Target, a type II toxin-antitoxin system VapC family toxin from unclassified Spirochaetota (possibly a single domain): MKALDTNIIIRFLVNDDRKQGEAVKTLFIKAERRGESFFISNTVLLETIYVLDSVYEYDRQEILNALELMSMMKILVFENPVVVHDLIRSGRKSTVELEDLLVGLIAREHGCETTITFDKKAAASKLFEMLR

Starting minibinder, 87 residues: MKLKKYFSKENLKKLEELYEVYEEIKKLSKKIEKNSKKKVMKVFFYVIEFFLELLAEEDDEELAERLLKLLNKIVKQLEEKEEKAKQ

This is the structural model for those sequences.
């Protein structure tokens, strides 16, 4: 099994380079036909959210739609599939930044009670608690 | 797009519904691209093409239903943004 770097995911999601986008689509169709898979780490997932927001100016719902489409692809093996599912579900219902939700959800998946923060907005989620 | 040679009758109907949604998204994306030189098309063309090619080759009714539901949500979100921009 091979892993995907963030730029592969971005070319697949974003229509800004036809040649590279077609190449990634071809890679993924071949993988589907061969019963192969690609690994997506939590680090790559976080970077993807950041790049979509900061570089491509996707709004919250556009990022969540991208993540939901990715979650439907059987050839993609996420480091924590439960975290991805919870991120999408919580993200559509909450105003907490998606990056913060992901950080808190990963920590909880690893058995942490909360994530300590100075960020009042993040602490609106029960995943976090303020350091005061 | 050479979709006809991959079809059973039921798969043709599902694909035509998805293709109509895809063509509408494609039209909206081109309109947005012309009006915003810094904004890249946010309609996920390669992801949608991937799913359409997959569904043309394999009968996966659950995947088709999930994809259609999500695409309708995306189209609704784009229509709401277009409506707000006119106000």
């Amino acid at each position: 099994m091979k892993a995907l770097d963030t730029n592969i995911i971005i070319r697949f999601l974003v229509n800004d380079d036809r040649k590279q986008g077609e190449a990634v689509k071809t890679l993924f169709i071949k993988a589907e036909r061969r019963g192969e898979s690609f690994f997506i780490s939590n680090t790559v997932l976080l970077e993807t959210i950041y790049v979509l927001d900061s570089v491509y100016e996707y709004d919250r719902q556009e990022i969540l739609n991208a993540l939901e489409l990715m979650s439907m692809m059987k050839i993609l093996v996420f480091e924590n599939p439960v975290v991805v599912h919870d991120l999408i579900r919580s993200g559509r219902k909450s105003t907490v930044e998606l990056e913060d939700l992901l950080v808190g959800l990963i920590a909880r998946e690893h058995g942490c009670e909360t994530t300590i923060t100075f960020d009042k907005k993040a602490a609106a989620s029960k995943l976090f608690e303020m350091l005061r | 797009m050479k979709l006809k040679k991959y079809f059973s009758k039921e798969n043709l109907k599902k694909l035509e519904e998805l293709y109509e949604v895809y063509e509408e998204i494609k039209k909206l994306s081109k309109k947005i691209e012309k009006n915003s030189k810094k904004k890249v098309m946010k309609v996920f063309f390669y992801v949608i093409e991937f799913f359409l090619e997959l569904l043309a080759e394999e009968d996966d009714e659950e995947l088709a239903e999930r994809l259609l539901k999500l695409l309708n949500k995306i189209v609704k979100q784009l229509e709401e943004k277009e409506e707000k921009a006119k106000q």

The site is mostly helical. Binder helix 2 lies across the target's nonpolar F12, L13, F28, I29, L69 and M73, with K25, E32 and R33 at the rim. Helix 3 runs along target N65 to M72, and the loop preceding helix 2 meets target E57, Y58 and E62. All structures here are predictions, and every verdict on binding comes from scoring their interfaces, not from measurement.

Each mutant carries changes to the binder and is compared with the baseline, the best design up to that point.

How does I74P compare with the starting design?

Result: It underperforms in silico. Binder I74, in helix 3, rests against target N65, whereas proline makes no lasting contact. The hydrogen bond from binder Q77 to N65 also disappears. Proline lacks a backbone NH and tends to distort helices, so it may unsettle this whole stretch.

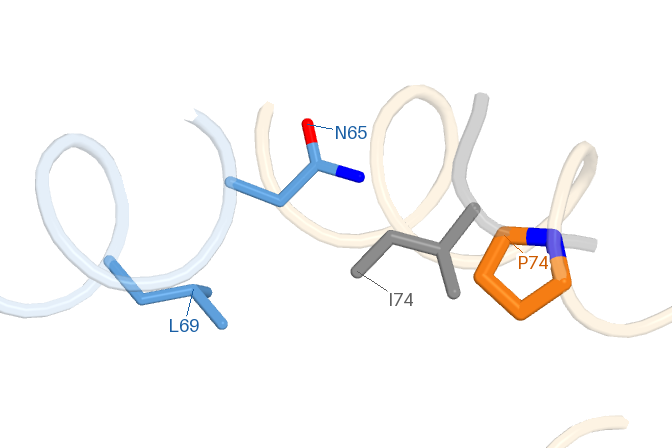
I74P is shown near target N65 and L69, with the old side chain gray, the new one orange and target residues blue. Here and below, any dashes link polar atoms that lie close in one sampled model; the text follows the consensus of the predictions, so the two can differ.

What does V43D do in the loop before helix 2?

Result: Predicted binding is stronger, and V43D enters the baseline. The valine has no consistent partner, but aspartate touches target V14 and hydrogen-bonds to target Y58. Neighboring contacts shift too, with binder V40 reaching target Y58 and E62. This edge of the site seems to suit a short hydrogen-bond acceptor.

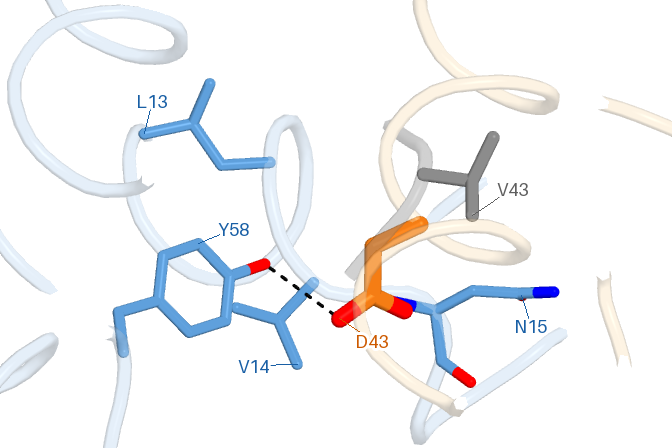
V43D is shown with target L13, V14, N15 and Y58.

How does Q77H fare in helix 3?

Result: The calculation disfavors it. Glutamine hydrogen-bonds to target N65, while histidine instead bonds to target D59 and lies against Q61 and E62. The new partners apparently do not make up for the lost amide pairing.

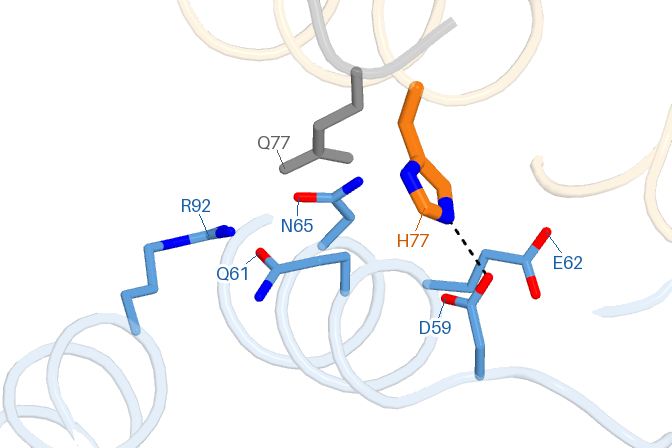
Q77H is shown with target D59, Q61, E62 and N65.

What about Q77L?

Result: This mutant is a poorer predicted binder. Leucine cannot hydrogen-bond to target N65 and finds no regular replacement contact. Binder K81 also loses its salt bridge to target E62. A nonpolar side chain seems ill matched to these polar surroundings.

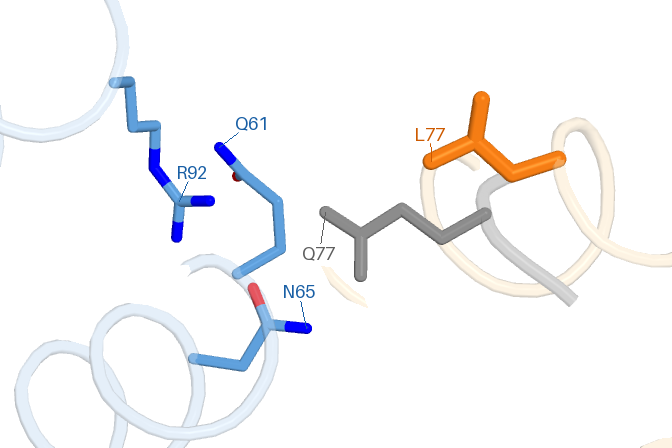
Q77L is shown with target Q61, N65 and R92.

And Q77M?

Result: It is far inferior by the score. Methionine leans on target Q61 and gives up the bond to N65. All three replacements lose that bond, which suggests it matters, although the contacts do not explain why methionine costs the most.

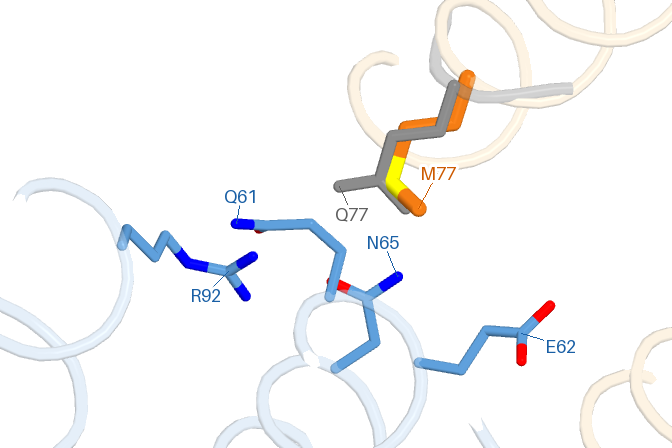
Q77M is shown with target Q61, E62, N65 and R92.

What happens with F50Y+L54V in helix 2?

Result: The pair outperforms the baseline in silico and is carried forward with V43D. Tyrosine keeps the phenylalanine's contacts with target F12, F28, I29 and M73, reaches I75, and hydrogen-bonds to E32. Valine touches target E32, as leucine does. In the loop, binder K38 gains a salt bridge to target E57, while D43 leaves target V14. A ring with a polar tip plausibly suits a nonpolar patch with an acidic rim, but neither change is tested alone.

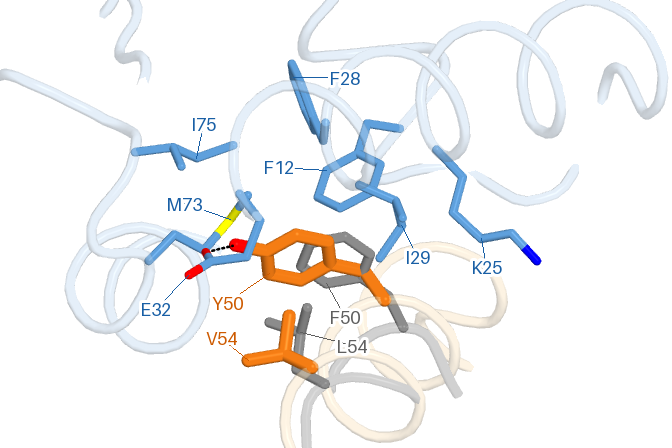
F50Y+L54V is shown with target F12, F28, I29, E32, M73 and I75.

How does Y46L+L70N compare with this baseline?

Result: Predicted binding is weaker. In helix 2, leucine retains the tyrosine's contacts with target F12, N15 and G21 but trades E22 for K25. In helix 3, binder L70 covers target E68 and L69, whereas asparagine reaches only E68. Either change could be responsible.

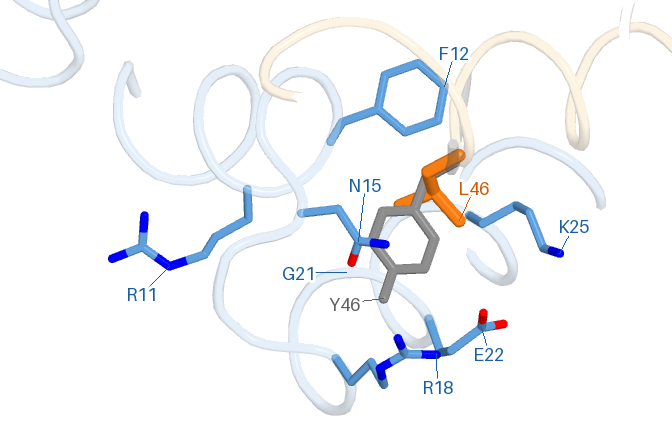
Y46L is shown with target F12, N15, G21, E22 and K25.

What is the effect of M41G+E57D?

Result: The score is about level, so the baseline stands. Loop residue M41 only grazes target N15, and the glycine backbone hydrogen-bonds to target Y58. In helix 2, the shorter D57 preserves the salt bridge to target R33, suggesting that either acid can serve there.

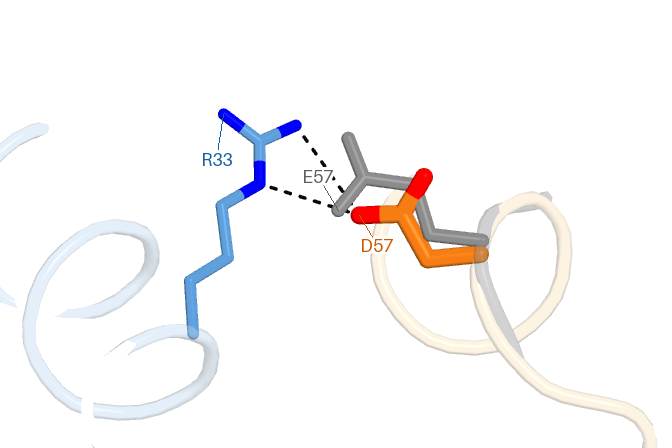
E57D is shown with target R33.

What does M41G do by itself?

Result: Predicted binding is essentially unchanged. The methionine's faint contact with target N15 goes, and this time glycine forms no persistent contact. The side chain appears dispensable, but the change is not kept.

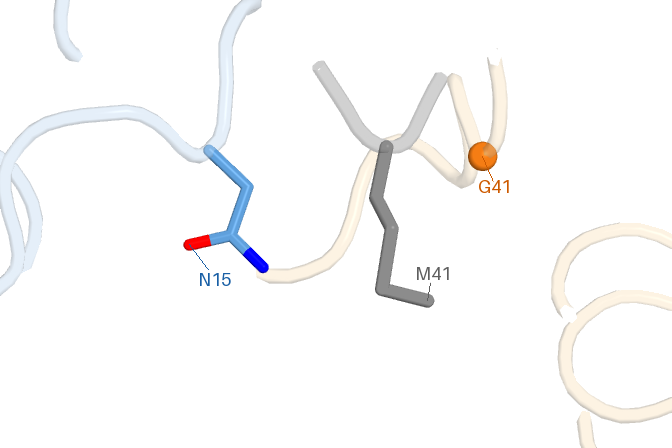
M41G is shown with target N15.

How does the charge reversal E83K fare?

Result: The calculation has no real preference. Neither side chain at this helix 3 position engages the target, which probably explains the indifference. The salt bridge from binder K38 to target E57 drops out with no evident cost.

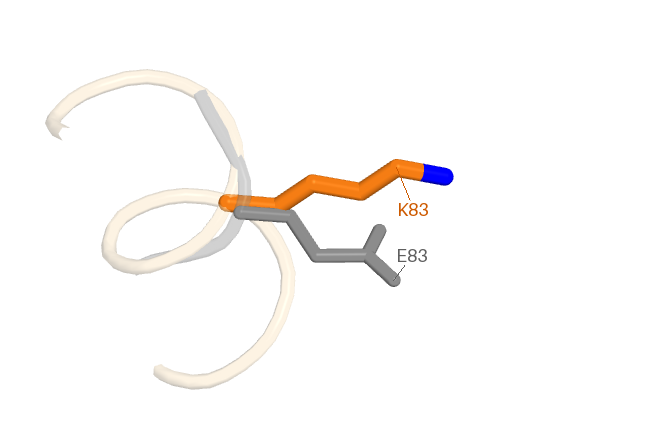
E83K is shown, with no target residue close enough to draw.

What comes of E57D+L70N?

Result: The combination is inferior by the score. Binder D57 still pairs with target R33, but N70 again touches target E68 without L69. Binder K38 and K42 also lose their links to target E57. Since E57D appears earlier in a neutral mutant, L70N is the likelier cause.

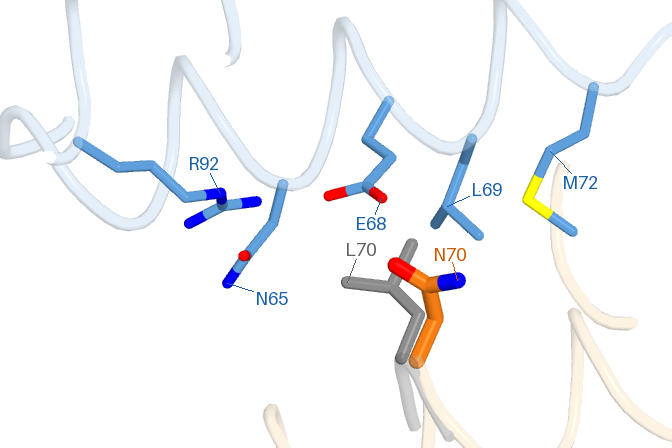
L70N is shown with target N65, E68, L69 and M72.

And L70N alone?

Result: It underperforms in silico, so this change is sufficient for a loss. Contact with target L69 vanishes, as do the salt bridges from binder K38 to target E57 and K42 to target E62. Binder K73 gains one to target E68. A polar amide is probably a poor substitute for leucine against a nonpolar neighbor.

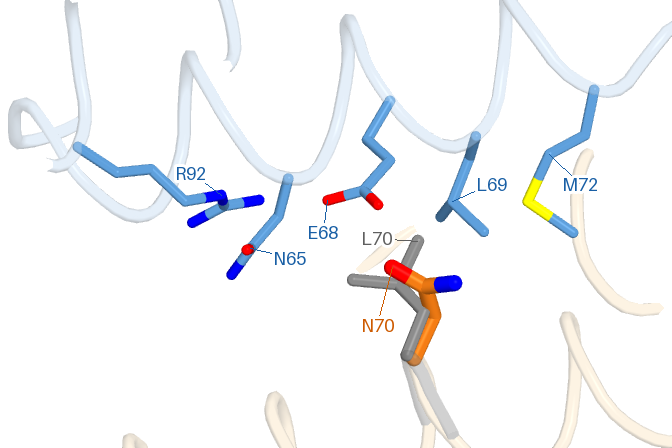
L70N is shown with target N65, E68, L69 and M72.

What does K42R do in the loop?

Result: It is a comparable predicted binder and is not adopted. Arginine keeps the lysine's salt bridge to target E62, contact with Y58 and hydrogen bond to the E57 backbone, and adds a bond to the Y56 backbone. Either long, positive side chain seems adequate.

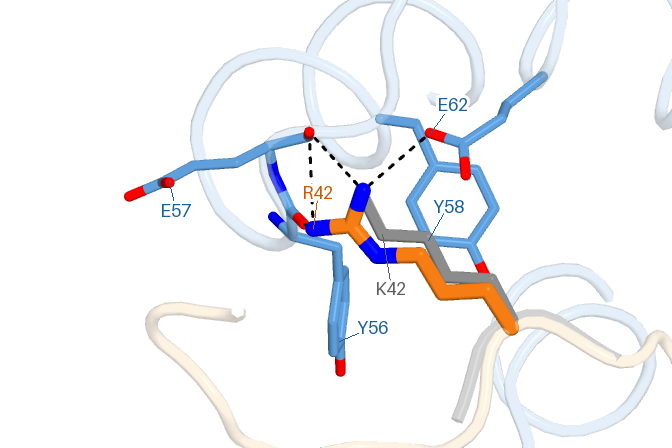
K42R is shown with target Y56, E57, Y58 and E62.

How does M41G+L70N fare?

Result: It roughly ties with the baseline, which stays. Binder N70 still misses target L69. However, where M41 merely brushes target N15, the G41 backbone hydrogen-bonds to the N15 backbone and to Y58, and the loop's salt bridges survive. Glycine's flexibility may let the loop offset the loss of leucine, even though M41G alone brings no gain.

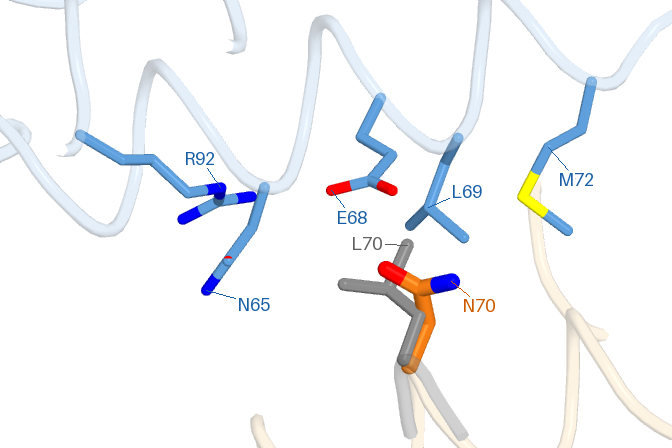
L70N is shown with target N65, E68, L69 and M72.

What is the outcome of Y46G+R66Y?

Result: The calculation strongly disfavors it. Binder Y46 lies across target F12, N15, G21 and E22, while glycine only skims F12, N15 and K25. In helix 3, Y66 keeps the arginine's contact with target M72 and adds a hydrogen bond to E68. Removing the ring and putting flexible glycine in a helix is the likelier source of harm, though the changes are not separated.

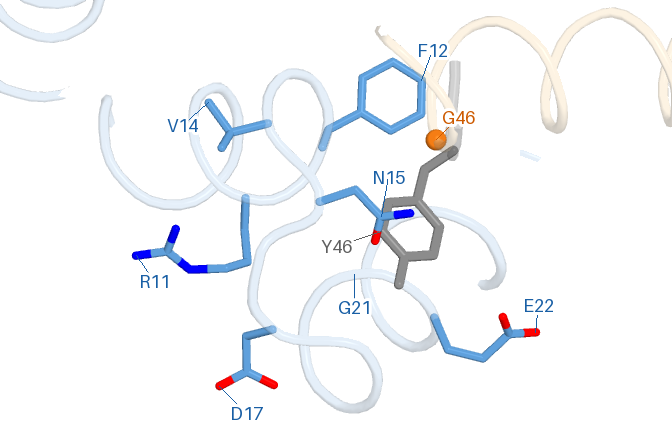
Y46G is shown with target F12, N15, G21 and E22.

What about Y50V+L70Y?

Result: Predicted binding is much weaker. Valine touches target F12 and K25, losing the tyrosine's contacts with F28, I29, M73 and I75 and its bond to E32. Binder Y70 keeps the leucine's contacts with target E68 and L69, adds M72, and hydrogen-bonds to the N65 backbone. Valine is probably too small for its patch, but the bulkier Y70 may share the blame.

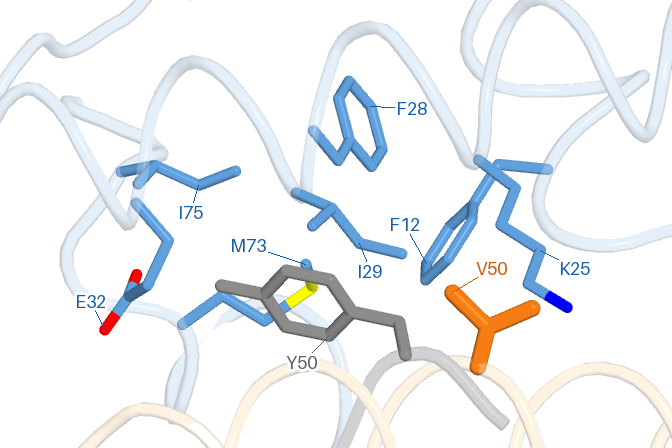
Y50V is shown with target F12, K25, F28, I29, E32, M73 and I75.

The best design overall is V43D+F50Y+L54V, a far better predicted binder than the start, with a confidently modelled interface.

Final design: MKLKKYFSKENLKKLEELYEVYEEIKKLSKKIEKNSKKKVMKDFFYVIEYFLEVLAEEDDEELAERLLKLLNKIVKQLEEKEEKAKQ

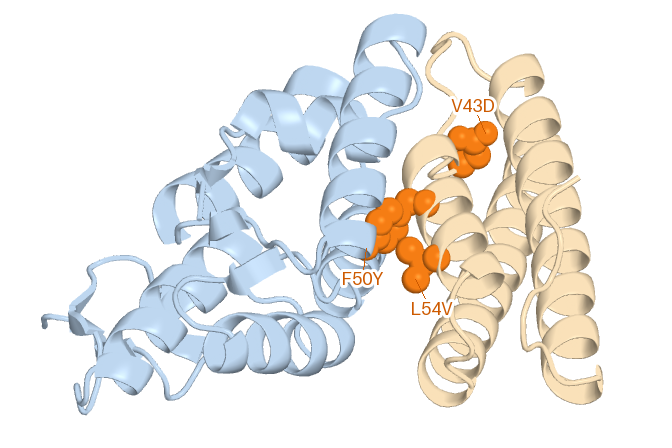
The final complex is shown with the target pale blue, the binder pale orange and the side chains that differ from the start as orange spheres.

For this target, the predictions favor a nonpolar core with large aromatic side chains at binder positions 46 and 50. Y46 covers target F12 and N15, while Y50 spans the patch around target F28 and M73 and bonds to E32, with V54 alongside. These preferences are inferred from paired changes. Binder F44, V47 and F51, never varied, join L70 around target L69.

At the edges, the predictions favor matched polar groups. These are aspartate at binder position 43, which bonds to target N15 in the final model, glutamine at 77 for target N65, lysine or arginine at 42 for target E62, and an acid at 57 for target R33. Positions 41 and 83 appear tolerant. The calculations argue against proline at 74, histidine or a nonpolar residue at 77, asparagine at 70 unless glycine at 41 accompanies it, and, less certainly, small side chains at 46 or 50.